The site on this bacterial 4'-phosphopantetheinyl transferase domain-containing protein posed a mixed chemical problem: its largely helical surface set hydrophobic side chains among charged ones, so a partner had to cover the former without stranding the latter. The binder was a 65-residue miniprotein. All structures were models, and every effect on binding was computed from them rather than measured.

Target sequence: MEILGVGTDIEIINSFRAKPYDGHKVLYNKIFSKAEISYCLNKNDSYASFAGKFCAKEAVIKAFKHTNLFDIISVEIINNANGEPEAFTNGNKLHCFLSISHTNDQALAFCVAYA

Starting binder, the initial running best: MKLKISKEAWESMSPEEKQLFIEALNVTEEEAERMAEEGPKAEANFLSPRILEIVKNAVGNIEIV

This is the structural model for those sequences.
């Protein structure tokens, strides 16, 4: 296995609370897929979840910067049966390790792209 | 960080582009229309560089100050 890149991102959760999905649906659909929105809205703290997914998408983009093709909407973060986040583009699973964490105030993600 | 938009750029936007601008700036439609009417540029603050990039990619003719 060869490491192709690493990426990380940290975000303030209150940035998402200040622009809630209700009233900002056009903006959210430019960032998140329908599946991501549905997942986050069903969580106890929806905006921690949105911030976490955002961090994950950014971390993935940074880890895969050698591809030149990622904007934030084209990366989709889907949780598997064990609740672990996985990254997809155009329905294809990206080869990476991905972790998401948050405090009360900030979300963070870390991504390692491999071949 | 501030976003400037000209009256011409605002008037050329589709309804969806205008709605994205309103949501990204977290303003009312009336506030956005007033910003567009006050001259070649209207200014507003953005909270996140990624949101600014999304707006710039969608709208085009905007300036960071």
């Amino acid at each position: 296995m060869e490491i192709l890149g690493v990426g990380t991102d940290i975000e303030i959760i209150n940035s998402f609370r200040a622009k809630p999905y209700d009233g900002h649906k056009v903006l959210y659909n430019k960032i998140f897929s329908k599946a991501e929105i549905s997942y986050c809205l069903n969580k106890n703290d929806s905006y921690a979840s949105f911030a976490g997914k955002f961090c994950a998408k950014e971390a993935v983009i940074k880890a895969f910067k050698h591809t030149n093709l990622f904007d934030i909407i084209s990366v989709e973060i889907i949780n598997n049966a064990n609740g672990e986040p996985e990254a997809f583009t155009n329905g294809n699973k990206l080869h990476c390790f991905l972790s998401i964490s948050h405090t009360n105030d900030q979300a963070l993600a870390f991504c390692v792209a491999y071949a | 960080m501030k976003l400037k938009i000209s009256k011409e750029a605002w008037e050329s936007m589709s309804p969806e582009e205008k709605q994205l601008f309103i949501e990204a700036l977290n303003v009312t439609e009336e506030e956005a229309e007033r910003m567009a009417e006050e001259g070649p540029k209207a200014e507003a603050n953005f909270l996140s560089p990624r949101i600014l990039e999304i707006v710039k990619n969608a709208v085009g003719n905007i300036e960071i100050v």

The first variant was Gln19Met/Glu23Asp/Ala24Lys. Binder Gln19 had rested on target Val26, and binder Ala24 had grazed target Lys19 and Leu27. Binder Glu23 had packed against target His24 and Val26 and hydrogen-bonded to the backbone of Val26 and Leu27. There was reason to expect weaker binding, and no reliable pose emerged. The shorter aspartate may have fallen short of that backbone, though the substitutions could not be separated.

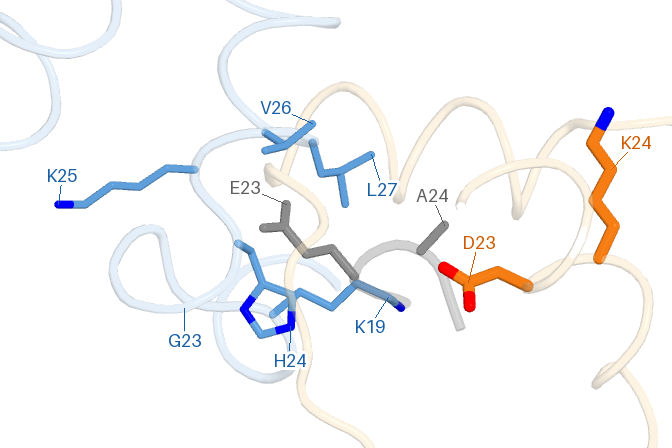
Glu23Asp and Ala24Lys overlaid on the earlier pose near target Lys19, His24, Val26 and Leu27, with old side chains gray, new ones orange and target residues blue. Only one of the repeated predictions is pictured each time, with dashes for its possible hydrogen bonds; only those that persist from model to model count as bonds in the text.

In Asn26Ile/Pro40Thr/Pro49Glu/Val59Leu, only binder Asn26 had held steady contacts, lying against target Lys19 and hydrogen-bonding to His24 and the Ala18 backbone. Predicted binding came out weaker than for the running best, with the placement uncertain. An isoleucine side chain cannot form hydrogen bonds, which may have contributed.

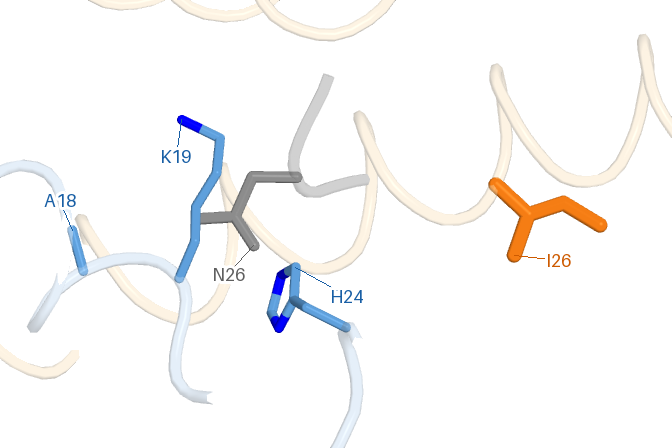
Asn26Ile overlaid on the earlier pose beside target Ala18, Lys19 and His24.

Glu23Val/Asn26Phe/Arg50Lys/Ile51Leu changed both of those hydrogen-bonding residues. In addition, binder Arg50 had formed a salt bridge with target Glu58 while packing on Phe54 and Ile72, and binder Ile51 had brushed target Leu27. This form was predicted to grip less tightly and found no convincing pose. Losing polar groups at binder positions 23 and 26 was a plausible cause.

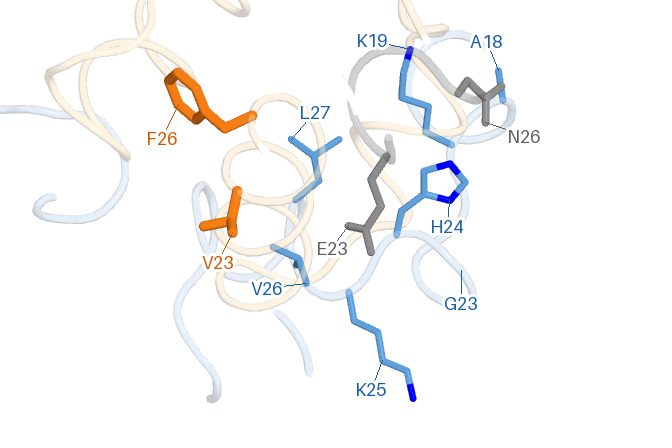
Glu23Val and Asn26Phe overlaid on the earlier pose near target Lys19, His24, Val26 and Leu27.

Leu20Thr/Glu23Ala/Ile54Leu paired a change at binder Glu23 with changes to Leu20, which had covered target Val26, Leu27 and Lys30, and Ile54, which had met target Lys30, Ile31 and Ile72. With these applied, modelled binding went down and the docking became unreliable. Threonine and alanine probably left the target's Val26 region poorly covered.

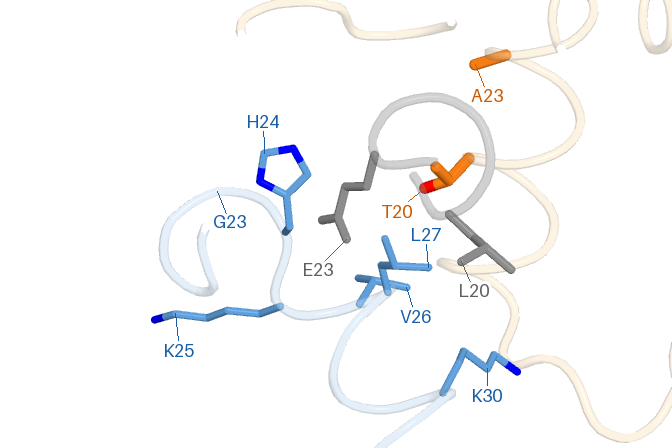
Glu23Ala and Leu20Thr overlaid on the earlier pose near target Val26, Leu27 and Lys30.

Asn26Ile/Phe46Gly/Ser48Thr/Ile62Tyr again replaced the binder asparagine beside target Lys19 and His24, along with loop residues lacking steady contacts. The prediction marked it as affinity-reducing, without a trustworthy pose. Isoleucine at binder position 26 again came under suspicion, although glycine might also have loosened a loop.

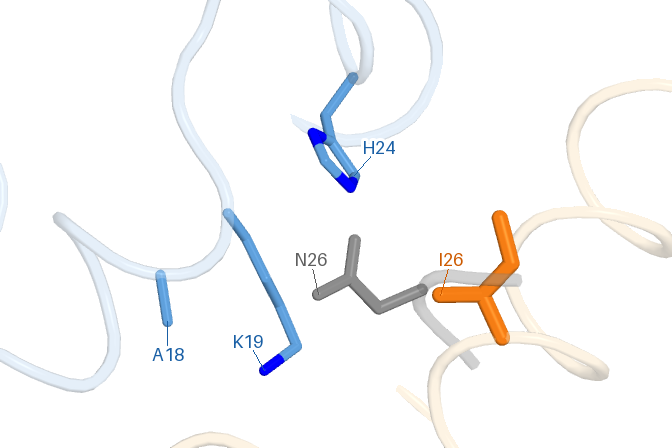
Asn26Ile beside target Ala18, Lys19 and His24.

Glu23Trp/Ala24Glu/Arg50His altered the binder's link to the target backbone, the alanine near target Leu27, and the arginine paired with target Glu58. Predicted affinity fell, and no dependable pose remained. Tryptophan lacks a carboxylate and histidine is short and mostly neutral, so both polar attachments may have gone.

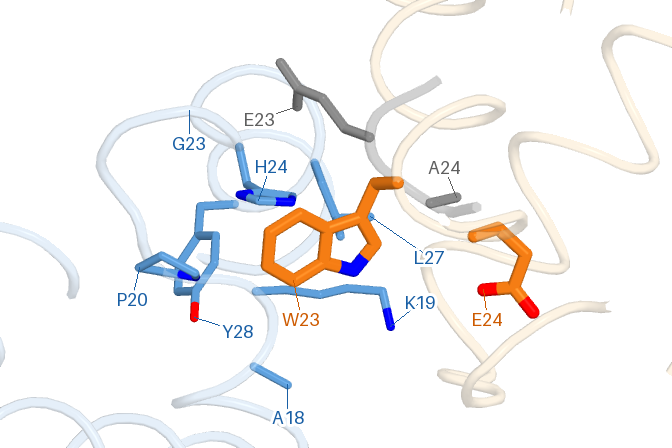
Glu23Trp and Ala24Glu overlaid on the earlier pose near target Lys19, His24, Leu27 and Tyr28.

Leu20Trp changed only the binder leucine lying across target Val26, Leu27 and Lys30. Weaker binding was to be expected from the model, which could not place the binder with confidence. Here the cost belonged to one substitution, and the indole was probably too bulky for the space leucine had filled.

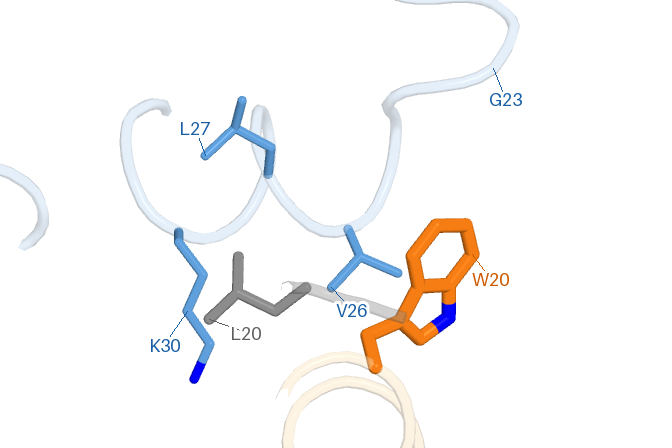
Leu20Trp overlaid on the earlier pose against target Val26, Leu27 and Lys30.

Ser12Ala/Lys41Pro/Asn45Asp involved binder residues with no steady hold on the target, one in the first helix and the others in loops. Computed binding came out stronger, and this variant became the running best. The new residues made no steady contacts either, leaving the gain unexplained. Alanine favors helices and proline stiffens loops, so an effect on the binder's shape was conceivable.

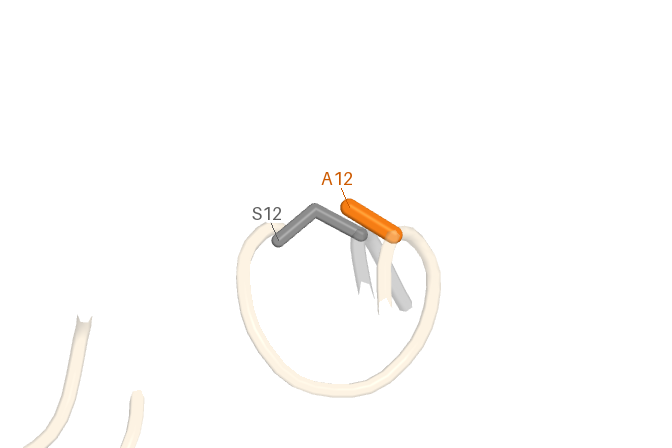
Ser12Ala, with no target residue close enough to be drawn.

Glu23Ile/Ile51Gln/Ile54Met replaced the binder's backbone-bonding glutamate, Ile51 at the edge of target Leu27 and Ile31, and Ile54 against target Lys30 and Ile31. This form was predicted to grip far less tightly and had no credible pose. It likely suffered from putting hydrocarbon at a hydrogen-bonding site and a polar amide beside hydrocarbon.

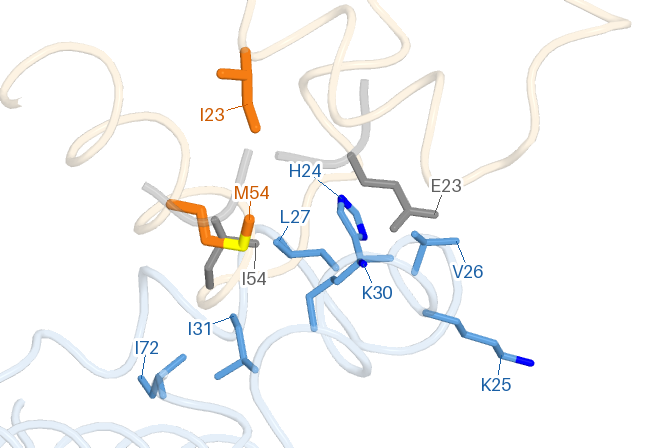
Glu23Ile and Ile54Met overlaid on the earlier pose near target Val26, Leu27, Lys30 and Ile31.

Ala24Glu/Asn26Tyr/Arg50Phe/Ile54Gly spanned the site, from binder Ala24 and Asn26 near target Lys19 to binder Arg50 on target Glu58 and binder Ile54 on target Lys30 and Ile31. Once it was applied, predicted binding dropped steeply, with no secure placement. Phenylalanine could not keep the salt bridge, and glycine may have cost both packing and helix stability.

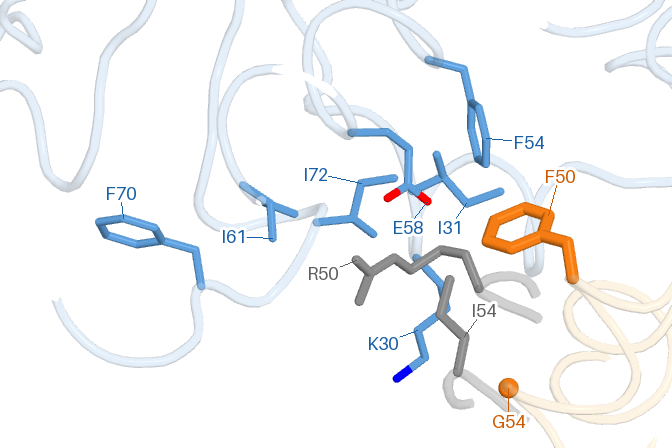
Arg50Phe and Ile54Gly overlaid on the earlier pose near target Ile31, Phe54, Glu58 and Ile72.

Gln19Lys/Leu20Phe/Ser48Asp changed the binder pair resting on target Val26 and a serine that just reached target Phe54. It was computed to be strongly affinity-reducing, and the pose was unresolved. As with tryptophan, an aromatic ring at binder position 20 may have fitted poorly, while the aspartate might have been repelled by target Glu58.

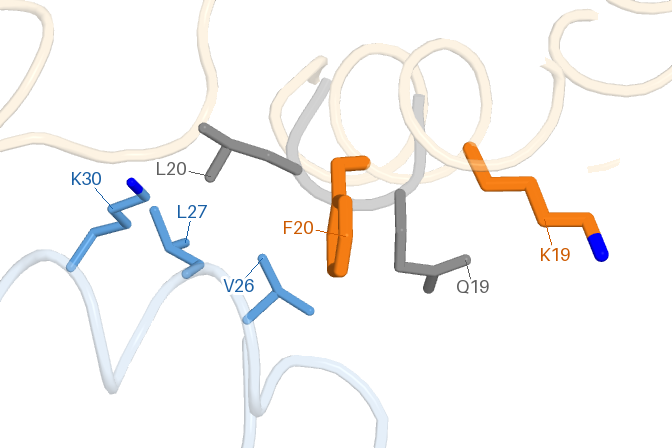
Leu20Phe and Gln19Lys overlaid on the earlier pose near target Val26, Leu27 and Lys30.

Through Glu23Asp/Ser48Gln/Ile51Tyr, the binder was modified at its hydrogen bonds to the target's Val26 and Leu27 backbone and at its light contacts with target Phe54, Leu27 and Ile31. Modelled affinity fell sharply, and no pose was convincing. Aspartate kept the charge but perhaps lacked the reach, and the larger glutamine and tyrosine may have crowded the interface.

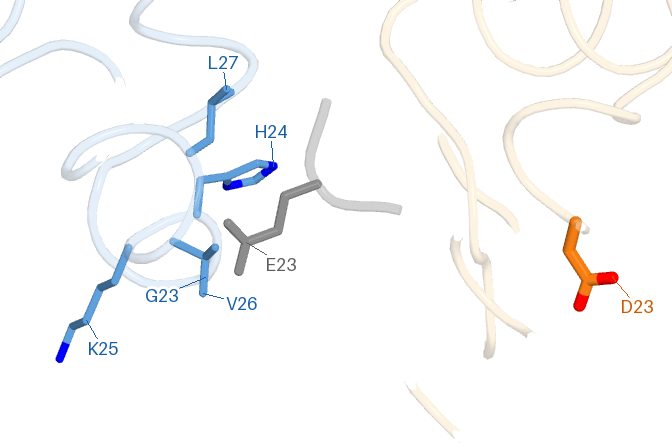
Glu23Asp overlaid on the earlier pose beside target His24, Lys25, Val26 and Leu27.

Pro40Arg replaced a binder loop proline that had no steady target contact. The model gave reason to expect stronger binding, and the substitution was carried forward. The arginine made no steady contact itself, but binder Ile51 now packed on target Ile31. The benefit seemed indirect, perhaps arising from a resettled loop.

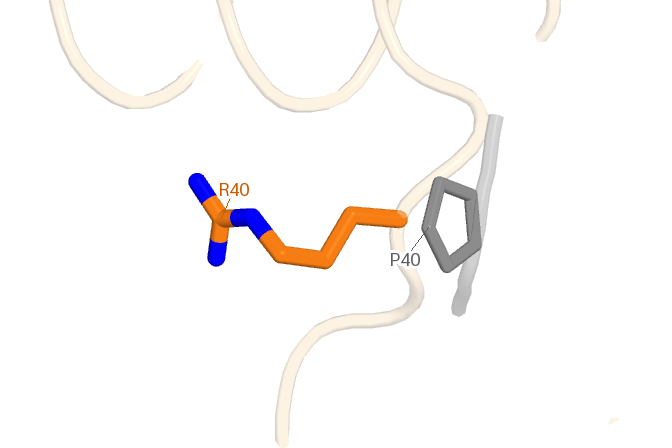
Pro40Arg with the old binder overlaid on the new pose and no target residue close enough to be drawn.

In Lys4Ala/Asn26Asp/Ile51Glu, binder Lys4 had lacked steady contacts, Asn26 had engaged target Ala18, Lys19 and His24, and Ile51 had sat on target Ile31. Predicted binding came out weaker than for the running best. Both new acids formed salt bridges with target Lys19, and binder Asp26 kept the hydrogen bond to target His24, but the Ala18 bond and Ile31 packing disappeared. The added ion pairs apparently did not repay those losses.

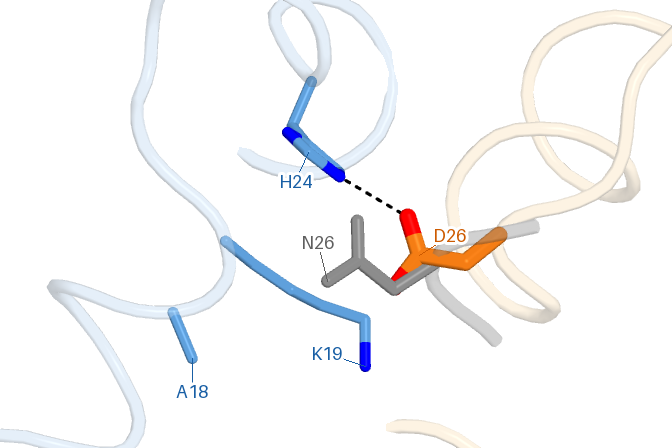
Asn26Asp beside target Ala18, Lys19 and His24.

Leu3Ala/Ala42Val/Ile54Leu changed binder strand residues without steady contacts, together with Ile54, by then packing only on target Lys30. This form was predicted to grip more tightly and became the running best. Leucine kept the Lys30 contact, and the binder's Asp45 backbone gained a hydrogen bond to target Lys19. Binder Ser48 settled on target Phe54, while binder Arg50 traded Phe54 for target Ile61. A small repositioning may have helped, though no single substitution could be credited.

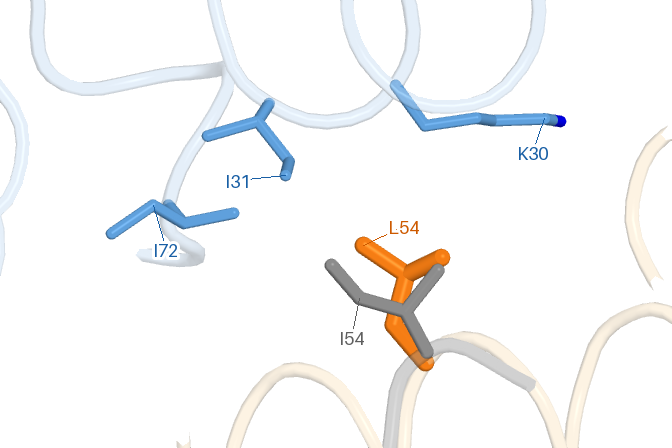
Ile54Leu near target Lys30, Ile31 and Ile72.

Asn26Asp/Ser48Thr/Ile51Val/Leu54Val revisited the binder asparagine at target Ala18, Lys19 and His24. Binder Ser48 had been touching target Phe54 and hydrogen-bonding to Glu58, binder Ile51 lay on target Ile31 and Phe54, and binder Leu54 on target Lys30. With these applied, computed binding went up, and all were kept. Binder Asp26 formed a salt bridge with target Lys19 and both packed on and hydrogen-bonded to His24. Binder Thr48 stayed on target Phe54 but lost the Glu58 bond, binder Val51 preserved its packing, and binder Val54 only grazed target Lys30 and Ile72. Binder Arg50 regained target Phe54. The ion pair may have paid off now that position 51 stayed hydrophobic, although the substitutions were not isolated.

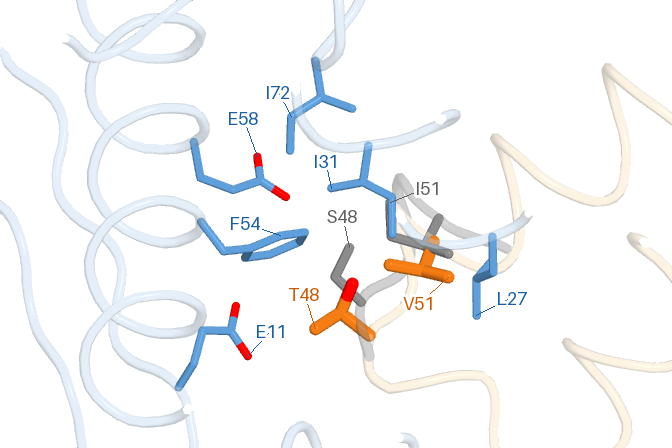
Ile51Val and Ser48Thr near target Leu27, Ile31, Phe54 and Glu58.

That variant was the best overall, with a confidently modelled interface and predicted binding far stronger than at the start.

Final binder: MKAKISKEAWEAMSPEEKQLFIEALDVTEEEAERMAEEGRPVEADFLTPRVLEVVKNAVGNIEIV

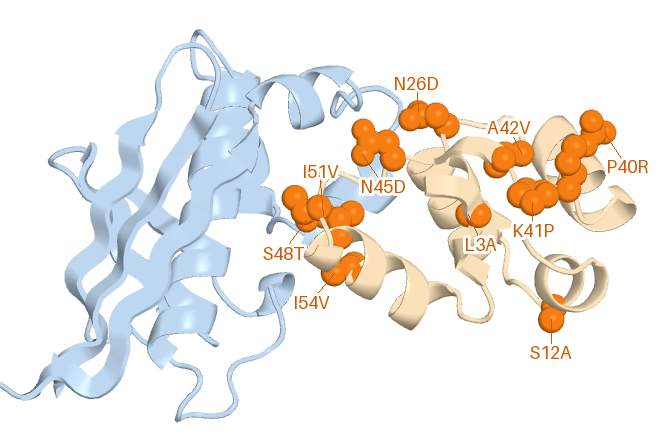
The final complex, with the target pale blue, the binder pale orange and side chains that differ from the start as orange spheres.

At one end of the site, the predictions favored binder Gln19 and a medium aliphatic Leu20 over target Val26, with Glu23 long enough to reach the target backbone from Lys25 to Leu27. Target Lys19 and His24 suited a small polar or acidic residue at binder position 26. Lys19 also bonded to the backbone of binder Ala24 and Asp45, while binder Leu47 covered target Ser15, Phe16 and Lys19. At the other end, the models favored binder Arg50, pairing with target Glu58 and lying along Phe54, Ile61 and Ile72, supported by a small residue at binder position 48 and a compact hydrophobe at 51. Binder position 54 accepted isoleucine, leucine or valine.

The clearest thing to avoid was tryptophan at binder position 20. Replacing Glu23 or Arg50, putting hydrophobic or aromatic residues at 26, and making 51 polar were also disfavored, though only ever in combination with other changes. Several predicted gains involved residues outside the contact surface, suggesting that the scaffold holding these side chains mattered too.